Student: The target is a lipoyl-binding domain-containing protein from Alkalihalophilus, with this sequence: MRMVREISSPCNGYIKNILVNRDDYVYEWQVLMMVQNETGESIPIHLSSSGYIDSLKVNIDKYIEKDTLIGHLVEDTLPCGSD

The starting binder is: QSFRYRVLNAKGLSKSEKISLIIERLREKVEFAIEKFIEHKGKNAAVNVMQSISQLKERYMILIIEVLNQ

Folding the sequences together gives this model.
């Protein structure tokens, strides 16, 4: 059974880059998106899990709040576990 | 519970044995990444797998240095 992992924003801000598409395979710590926070810093969105992008619920320049659901990842089951 | 924690706190292992565990895990992670690259050839797949391998190498090199400094 594969686990579904929520992708959420680490901060309040605007989505500035979306680097992946639905159905893409992504690796551990791969940058999925960039969010520009209130002080103008670019903050990466990434997960410690690898797997397939199941959904993305945001567009470029959309304002989003910290912890808002952005999408879902269907995790791989890694034999050795994640780091 | 993380791999890093388990290696740094492993009782009864020498530094050499700890480093061997780190190298073996790095090999496993790289092999898995390559397997996924072969399975799933999307746009930017080569760039993505190369970046993943580079990140793995860097993270595990740091861990090796931590073991040597114990």
């Amino acid at each position: 059974m594969r686990m579904v992992r929520e992708i959420s924003s680490p901060c309040n801000g605007y989505i500035k880059n979306i680097l992946v598409n639905r159905d893409d395979y992504v690796y551990e710590w791969q940058v999925l998106m960039m969010v520009q926070n209130e002080t103008g810093e670019s903050i990466p969105i990434h997960l410690s899990s690898s797997g397939y992008i199941d959904s993305l619920k945001v567009n470029i320049d959309k304002y989003i709040e910290k912890d808002t659901l952005i999408g879902h990842l269907v995790e791989d089951t890694l034999p050795c576990g994640s780091d | 519970q993380s791999f890093r924690y388990r290696v740094l706190n492993a009782k009864g292992l020498s530094k050499s044995e700890k480093i061997s565990l780190i190298i073996e895990r790095l090999r496993e992670k790289v092999e898995f990444a390559i397997e996924k690259f072969i399975e799933h050839k999307g746009k930017n797949a080569a760039v993505n797998v190369m970046q993943s391998i580079s990140q793995l190498k860097e993270r595990y090199m740091i861990l090796i240095i931590e073991v040597l400094n114990q």

Tutor: All the structures and binding outcomes we discuss are computed, not measured.

Student: The first round is p.Lys43Pro/p.Leu56Met. Binder loop residue Lys43 has no steady contact, and Leu56, in helix 3, grazes target Asp83. Is binding diminished?

Tutor: No, it is predicted to be greatly enhanced, making this the best design so far. Pro43 rests against target Asp24, and Met56 against target Glu28. Proline may stiffen the loop while flexible methionine finds a better fit, but their contributions can't be separated.

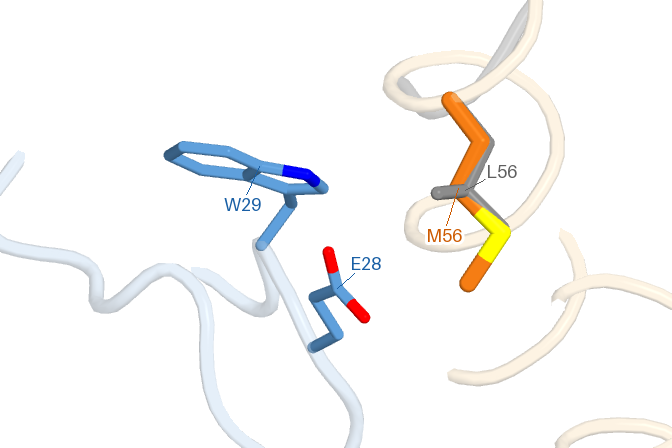
The p.Leu56Met site by target Glu28 and Trp29, with the old binder overlaid on the new pose, the old side chain gray, the new orange and target residues blue. In every panel, a dashed line is a polar contact in that particular model; the text goes by what most predictions agree on, which may be fewer bonds.

Student: Suppose we introduce p.Arg25Lys/p.Phe37Trp/p.Met56Gln/p.Tyr60Arg. Binder Arg25 forms a salt bridge with target Asp83, and Tyr60 hydrogen-bonds to it. Phe37's backbone bonds to target Tyr27, and Met56 touches target Glu28. What happens?

Tutor: Binding would probably weaken sharply. Arg60 pairs with target Asp83, Gln56 hydrogen-bonds to target Glu28, and Trp37 leans on target Tyr27. But binder positions 25 and 29 both lose their bridges to Asp83, which may outweigh those gains.

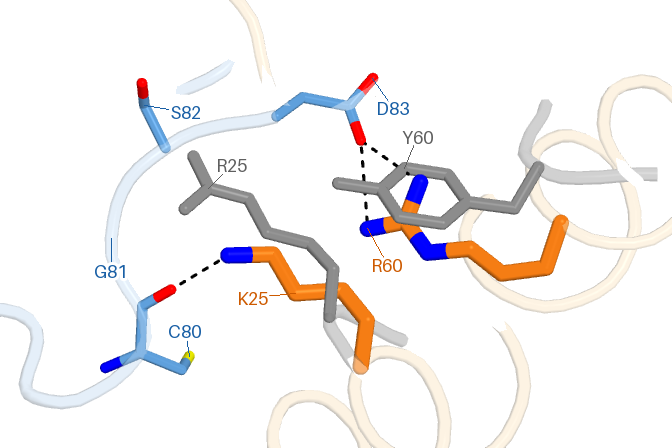
The p.Arg25Lys/p.Tyr60Arg sites with target Cys80, Gly81, Ser82 and Asp83.

Student: Binder Lys41 contacts target Tyr25, Tyr27 and Tyr52, and Pro43 touches target Asp24. Is p.Lys41Met/p.Pro43Val a poorer binder than the best design so far?

Tutor: Yes, it is predicted to be poorer. Neither new residue holds a contact, and binder Phe37 loses its backbone bond to target Tyr27. Without proline, the loop may be less well shaped.

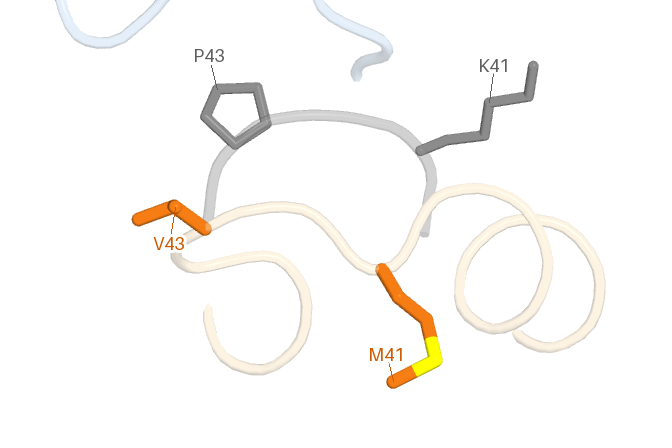
The p.Lys41Met/p.Pro43Val sites, old binder overlaid on the new pose, with no target residue close enough to show.

Student: If we introduce p.Glu28Asp/p.Phe37Leu/p.Ala45Leu/p.Asn48Arg, should we expect improvement? Binder Glu28 grazes target Leu78 and Cys80. Phe37 bonds to target Tyr27 through its backbone, Ala45 brushes that ring, and Asn48 lies against it and target Gln30.

Tutor: No, expect a steep decline. Asp28 loses touch, Leu37 keeps the backbone bond, and Leu45 meets target Tyr27. Arg48 leaves that ring and bonds to the target's Tyr25 backbone. Larger side chains may crowd the space around Tyr27.

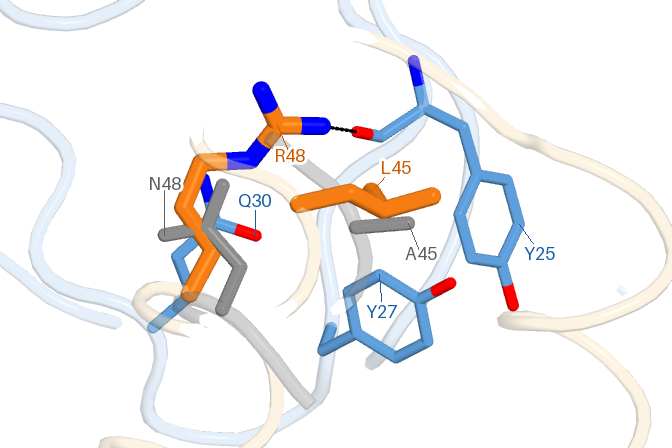
The p.Ala45Leu/p.Asn48Arg sites with target Tyr25, Tyr27 and Gln30.

Student: Binder Phe32, in helix 2, covers target Asp76, Thr77 and Leu78, while Asn48 meets target Tyr27 and Gln30. Does p.Phe32Leu/p.Asn48Glu sacrifice binding strength?

Tutor: Yes, a great deal, by prediction. Leu32 reaches only target Asp76, suggesting that leucine covers this loop less well than a flat ring. Glu48 keeps both partners but brings negative charge to an acidic target.

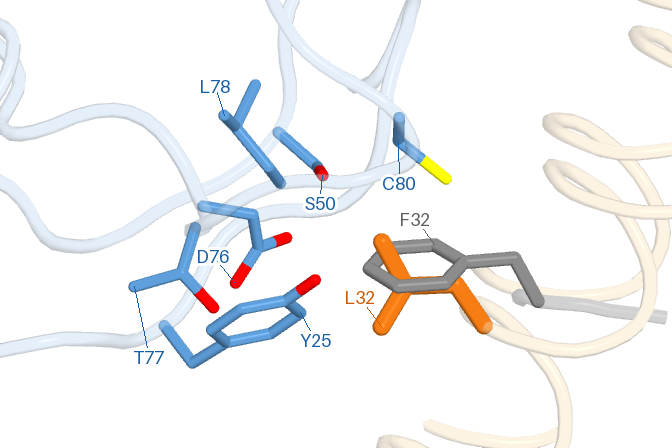
The p.Phe32Leu site with nearby target residues, including Asp76, Thr77 and Leu78.

Student: Binder Lys29 forms salt bridges with target Glu28 and Asp83, and Lys41 contacts target Tyr25, Tyr27 and Tyr52. Is binding diminished in p.Lys29Ile/p.Lys41Leu?

Tutor: Yes, it is predicted to be greatly diminished. The variant has no reliable placement, so its contacts are unknown. Isoleucine cannot pair with the acids that Lys29 engages, which plausibly contributes.

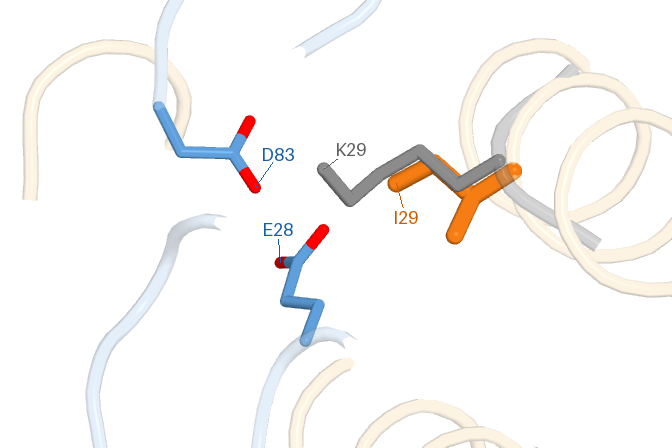
The p.Lys29Ile site by target Glu28 and Asp83, with the variant overlaid on the earlier pose.

Student: Suppose we introduce p.Ile34Leu/p.Ile38Glu/p.Lys41Pro/p.Gln51Phe. Neither binder isoleucine has a steady contact, Lys41 meets those three target tyrosines, and Gln51 hydrogen-bonds to the target's Val31 backbone. What happens?

Tutor: Binding would likely improve, and this becomes the best design so far. Phe51 lies against target Trp29, and binder Ser52 regains contact with target Tyr27. Leu34, Glu38 and Pro41 make no steady contacts, so Lys41's appear dispensable here. Aromatic packing is a plausible gain, though the other substitutions could help by shaping the binder.

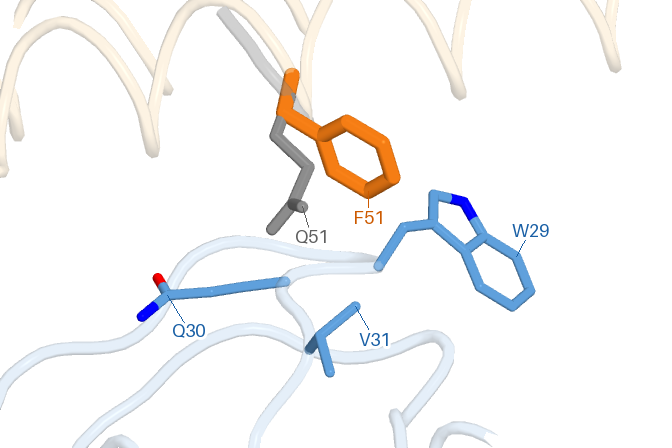
The p.Gln51Phe site with target Trp29, Gln30 and Val31.

Student: Binder Asn48 sits against target Tyr27 and Gln30, and Met56 against target Glu28. Is p.Asn48His/p.Met56Gly a poorer binder?

Tutor: Yes, far poorer in the prediction, with no dependable binding arrangement. Glycine removes a packing side chain and tends to loosen helices, while histidine may fit awkwardly beside target Tyr27.

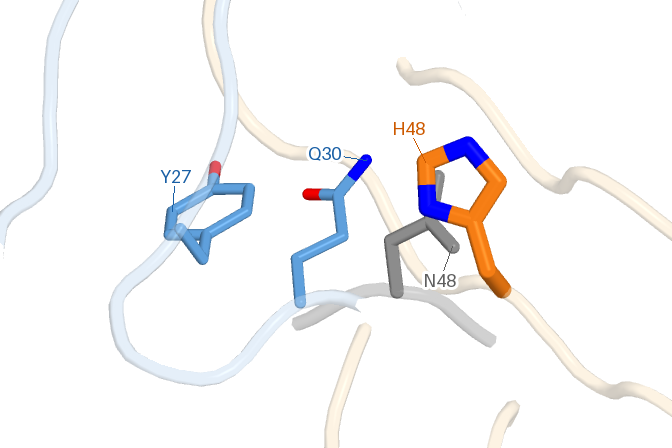
The p.Asn48His site with target Tyr27 and Gln30.

Student: Binder Glu28 skims target Leu78, and Phe51 rests on target Trp29. Should we expect p.Glu28Gln/p.Phe51Tyr to improve things?

Tutor: No, expect no meaningful change, so the best design so far stays. Gln28 still skims target Leu78, and Tyr51 keeps target Trp29 while adding Val31. New bonds to the backbone of the target's tail bring no evident benefit. Either ring seems to suit position 51.

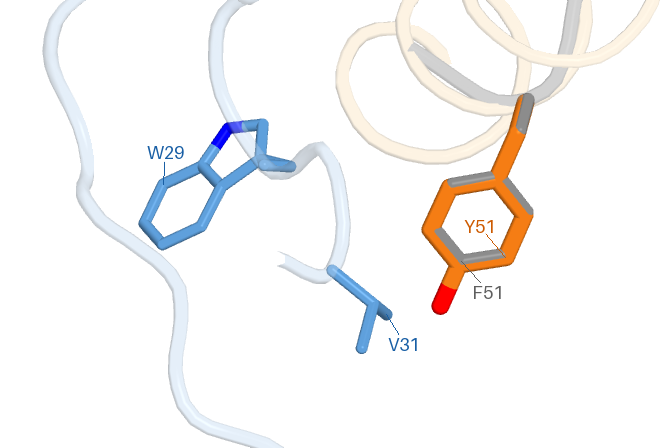
The p.Phe51Tyr site with target Trp29 and Val31.

Student: Does p.Phe32Ser/p.Arg59Lys sacrifice strength? Binder Phe32 spans target Asp76 through Leu78, and Arg59 lies along target Trp29.

Tutor: Yes, the predicted loss is large. Ser32 holds no contact, and Lys59 leaves target Trp29 for salt bridges with target Glu28 and Asp83. Those charge pairs apparently cannot replace the lost packing.

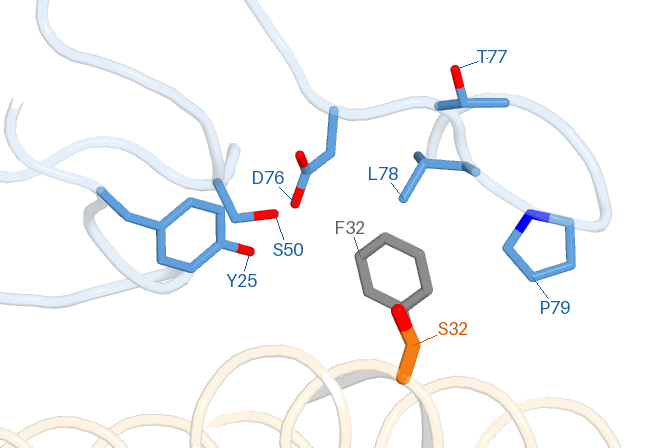
The p.Phe32Ser site with nearby target residues, including Asp76, Thr77 and Leu78.

Student: Binder Arg6, in helix 1, has no steady contact, and Arg25 pairs with target Asp83. Is binding diminished in p.Arg6Met/p.Arg25Pro?

Tutor: Yes, severely, according to a prediction that cannot place the binder with confidence. Proline removes the charge facing target Asp83 and probably distorts helix 2.

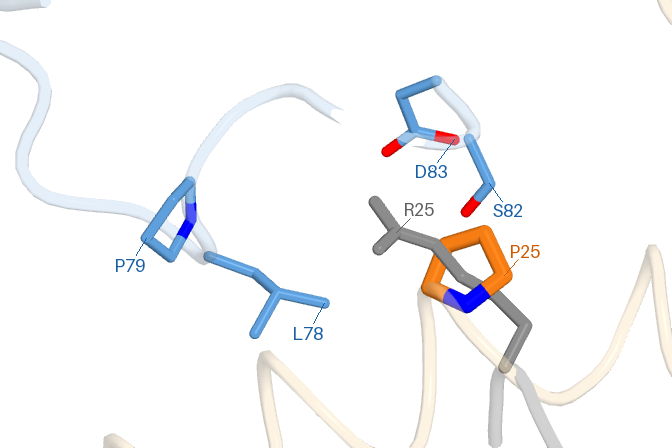
The p.Arg25Pro site by target Leu78, Pro79, Ser82 and Asp83, with the variant overlaid on the earlier pose.

Student: Suppose we introduce p.Arg25Leu/p.Asn48Arg, replacing the binder's bridge to target Asp83 and its asparagine against target Tyr27 and Gln30. What happens?

Tutor: Binding would probably weaken greatly. Leu25 merely brushes target Gly81, while Arg48 keeps both partners and bonds to the target's Leu19 backbone. The lost salt bridge may matter, but Arg48 also appears in an earlier decline.

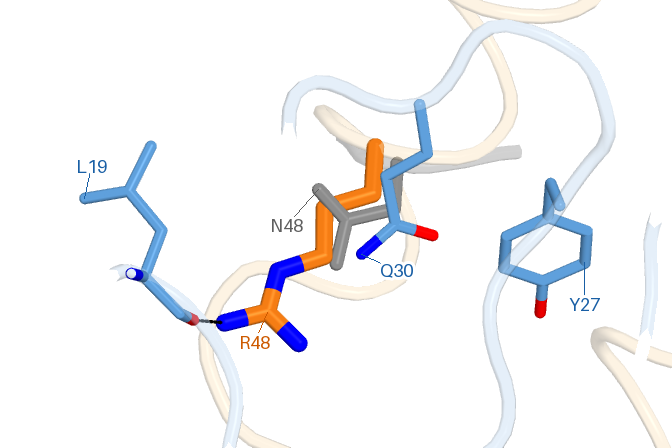
The p.Asn48Arg site with target Leu19, Tyr27 and Gln30.

Student: Binder Ala45 just reaches target Tyr27, and Gln55 lies against target Trp29. Is p.Ala45Val/p.Gln55Ser a poorer binder?

Tutor: Yes, it is predicted to be much poorer, and its position is uncertain. Serine may be too short to cover target Trp29, and branched valine suits a helix less well than alanine.

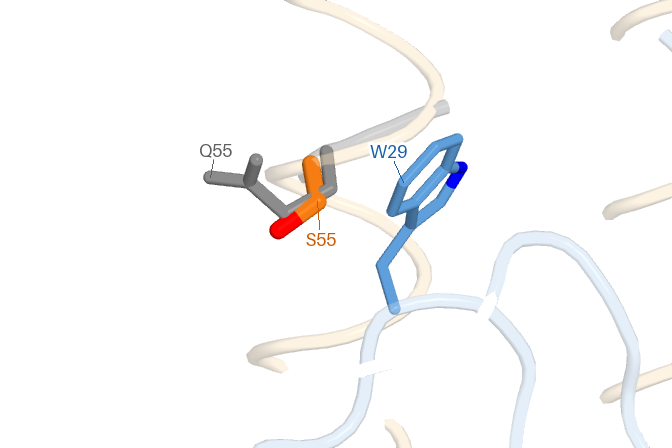
The p.Gln55Ser site with target Trp29.

Student: Should we expect improvement from p.Phe32Glu/p.Lys36Arg/p.Val49Leu/p.Met56Leu? Binder Phe32 covers target Asp76 through Leu78, and Lys36 touches target Tyr25 while pairing with Asp76. Val49 meets target Tyr27, and Met56 target Glu28.

Tutor: No, expect a large decline, with no trustworthy arrangement to inspect. Glu32 would put negative charge beside target Asp76, though any of the four could contribute.

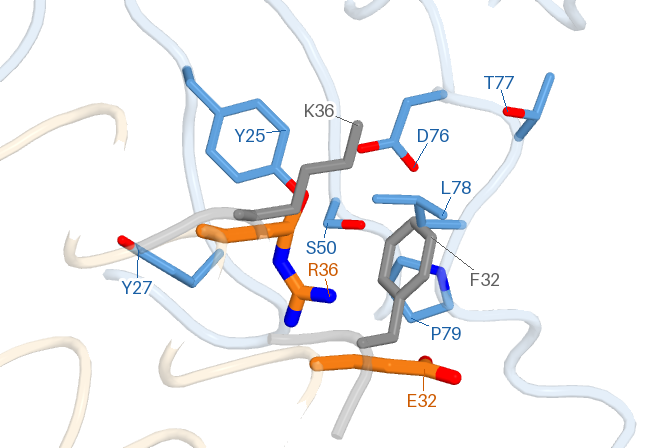
The p.Phe32Glu/p.Lys36Arg sites with nearby target residues, including Tyr25, Asp76 and Leu78.

Student: Does p.Phe32Tyr/p.Lys36Phe sacrifice strength? Both binder residues contact target Asp76, Phe32 by packing and Lys36 by charge.

Tutor: Yes, heavily, in a prediction that leaves the placement unresolved. Phe36 cannot form the salt bridge, and Tyr32's hydroxyl may be hard to accommodate.

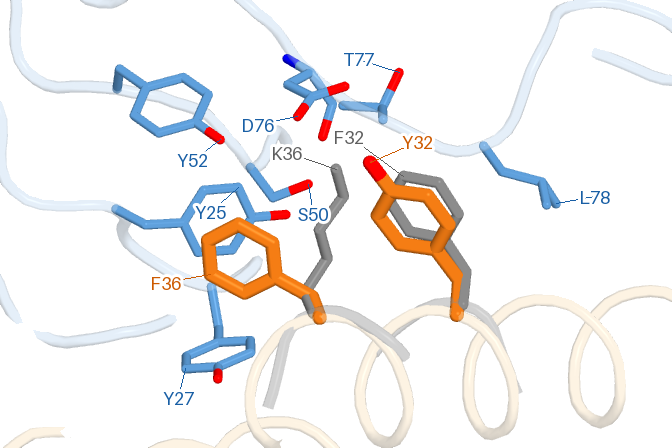
The p.Phe32Tyr/p.Lys36Phe sites near target Tyr25, Asp76 and Leu78, with the variant overlaid on the earlier pose.

Student: Binder Lys29 now pairs with target Glu28 and touches Leu78, while Lys36 meets target Tyr25 and Asp76. Is binding diminished in p.Lys29Gln/p.Lys36Ala?

Tutor: Yes, it is predicted to fall sharply, and no convincing complex emerges. Both substitutions remove positive charges facing target acids, which likely explains it.

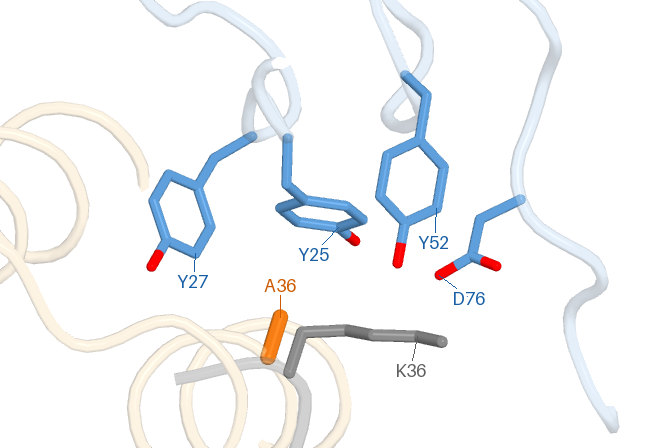
The p.Lys36Ala site with target Tyr25, Tyr27, Tyr52 and Asp76.

Student: Suppose we introduce p.Ser16Glu/p.Glu58Pro. Binder Ser16, in helix 2, and Glu58, in helix 3, have no steady target contacts. What happens?

Tutor: Binding would probably weaken a lot. Neither replacement contacts the target, but binder Met56 loses target Glu28. Proline lacks the backbone hydrogen a helix needs, so it may bend helix 3 and displace neighboring residues.

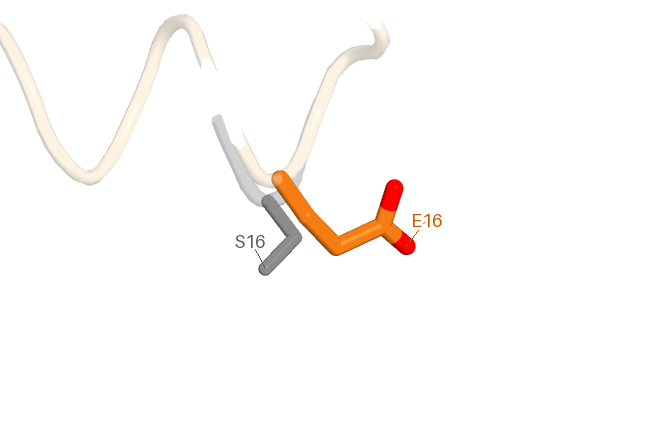
The p.Ser16Glu site, with no target residue close enough to show.

Student: Is p.Glu28Tyr/p.Phe32Trp/p.His40Leu/p.Arg59Met a poorer binder? Binder Glu28 skims target Leu78, and Phe32 covers target Asp76 through Leu78. His40 touches target Tyr25 and hydrogen-bonds to Tyr52, while Arg59 lies on target Trp29.

Tutor: Yes, it is predicted to be poorer. Tyr28 covers target Leu78 through Cys80, and Met59 keeps target Trp29. Trp32 hydrogen-bonds to target Asp76, but binder Lys36 loses its bridge there, and Leu40 loses target Tyr52. The added packing seems insufficient to offset those losses.

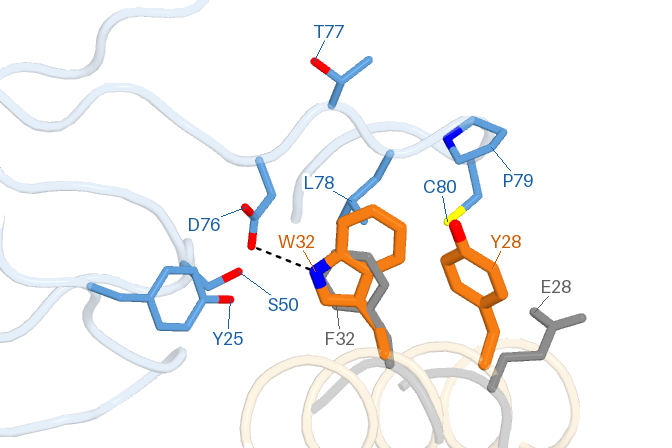
The p.Glu28Tyr/p.Phe32Trp sites with nearby target residues, including Asp76, Leu78, Pro79 and Cys80.

Student: Should we expect improvement from p.Arg6Met/p.Lys36Arg/p.Asn48Asp/p.Phe51Gln? Binder Arg6 has no steady contact. Lys36 meets target Tyr25 and Asp76, Asn48 target Tyr27 and Gln30, and Phe51 target Trp29.

Tutor: No, expect a steep decline. Met6 makes no contact, Arg36 keeps the salt bridge, and Asp48 keeps its partners. Gln51 leaves target Trp29 and only grazes Val31. Losing the ring and adding negative charge are plausible causes.

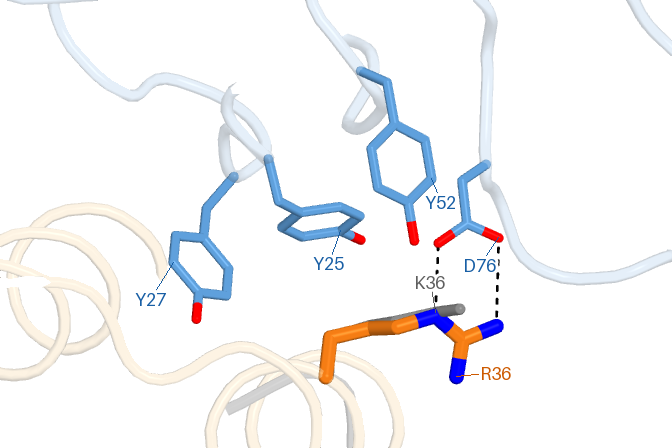
The p.Lys36Arg site with target Tyr25, Tyr27, Tyr52 and Asp76.

Student: Which design is best overall?

Tutor: The one carrying p.Ile34Leu/p.Ile38Glu/p.Lys41Pro/p.Lys43Pro/p.Gln51Phe/p.Leu56Met, from the first and seventh rounds. It is predicted to bind far better than the start, with a confidently modelled interface. Its sequence is: QSFRYRVLNAKGLSKSEKISLIIERLREKVEFALEKFEEHPGPNAAVNVMFSISQMKERYMILIIEVLNQ

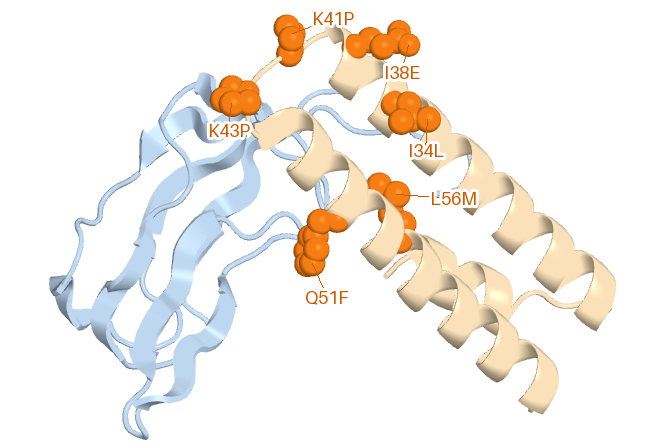
The whole final complex, target pale blue and binder pale orange, with side chains that differ from the start as orange spheres.

Student: What does this target want from a binder?

Tutor: The predictions favor positive charges facing its acids: binder Arg25 at target Asp83, Lys29 at target Glu28, and Lys36 at target Asp76. They also favor covering its aromatic and loop surfaces. Binder Phe32 spans target Asp76 through Leu78, and His40 meets target Tyr25 and Tyr52. Compact Asn48, Val49 and Ser52 sit against target Tyr27, which also bonds to the binder's Phe37 backbone. An aromatic ring at binder position 51 joins the long Gln55 and Arg59 on target Trp29, while Met56 packs against target Glu28.

Proline suits the binder's loop at 41 and 43, but the predictions argue against it within helices. They also disfavor removing those positive charges, replacing Phe32, or putting bulk or charge at 48. Since every round combines substitutions, each of these preferences remains an inference.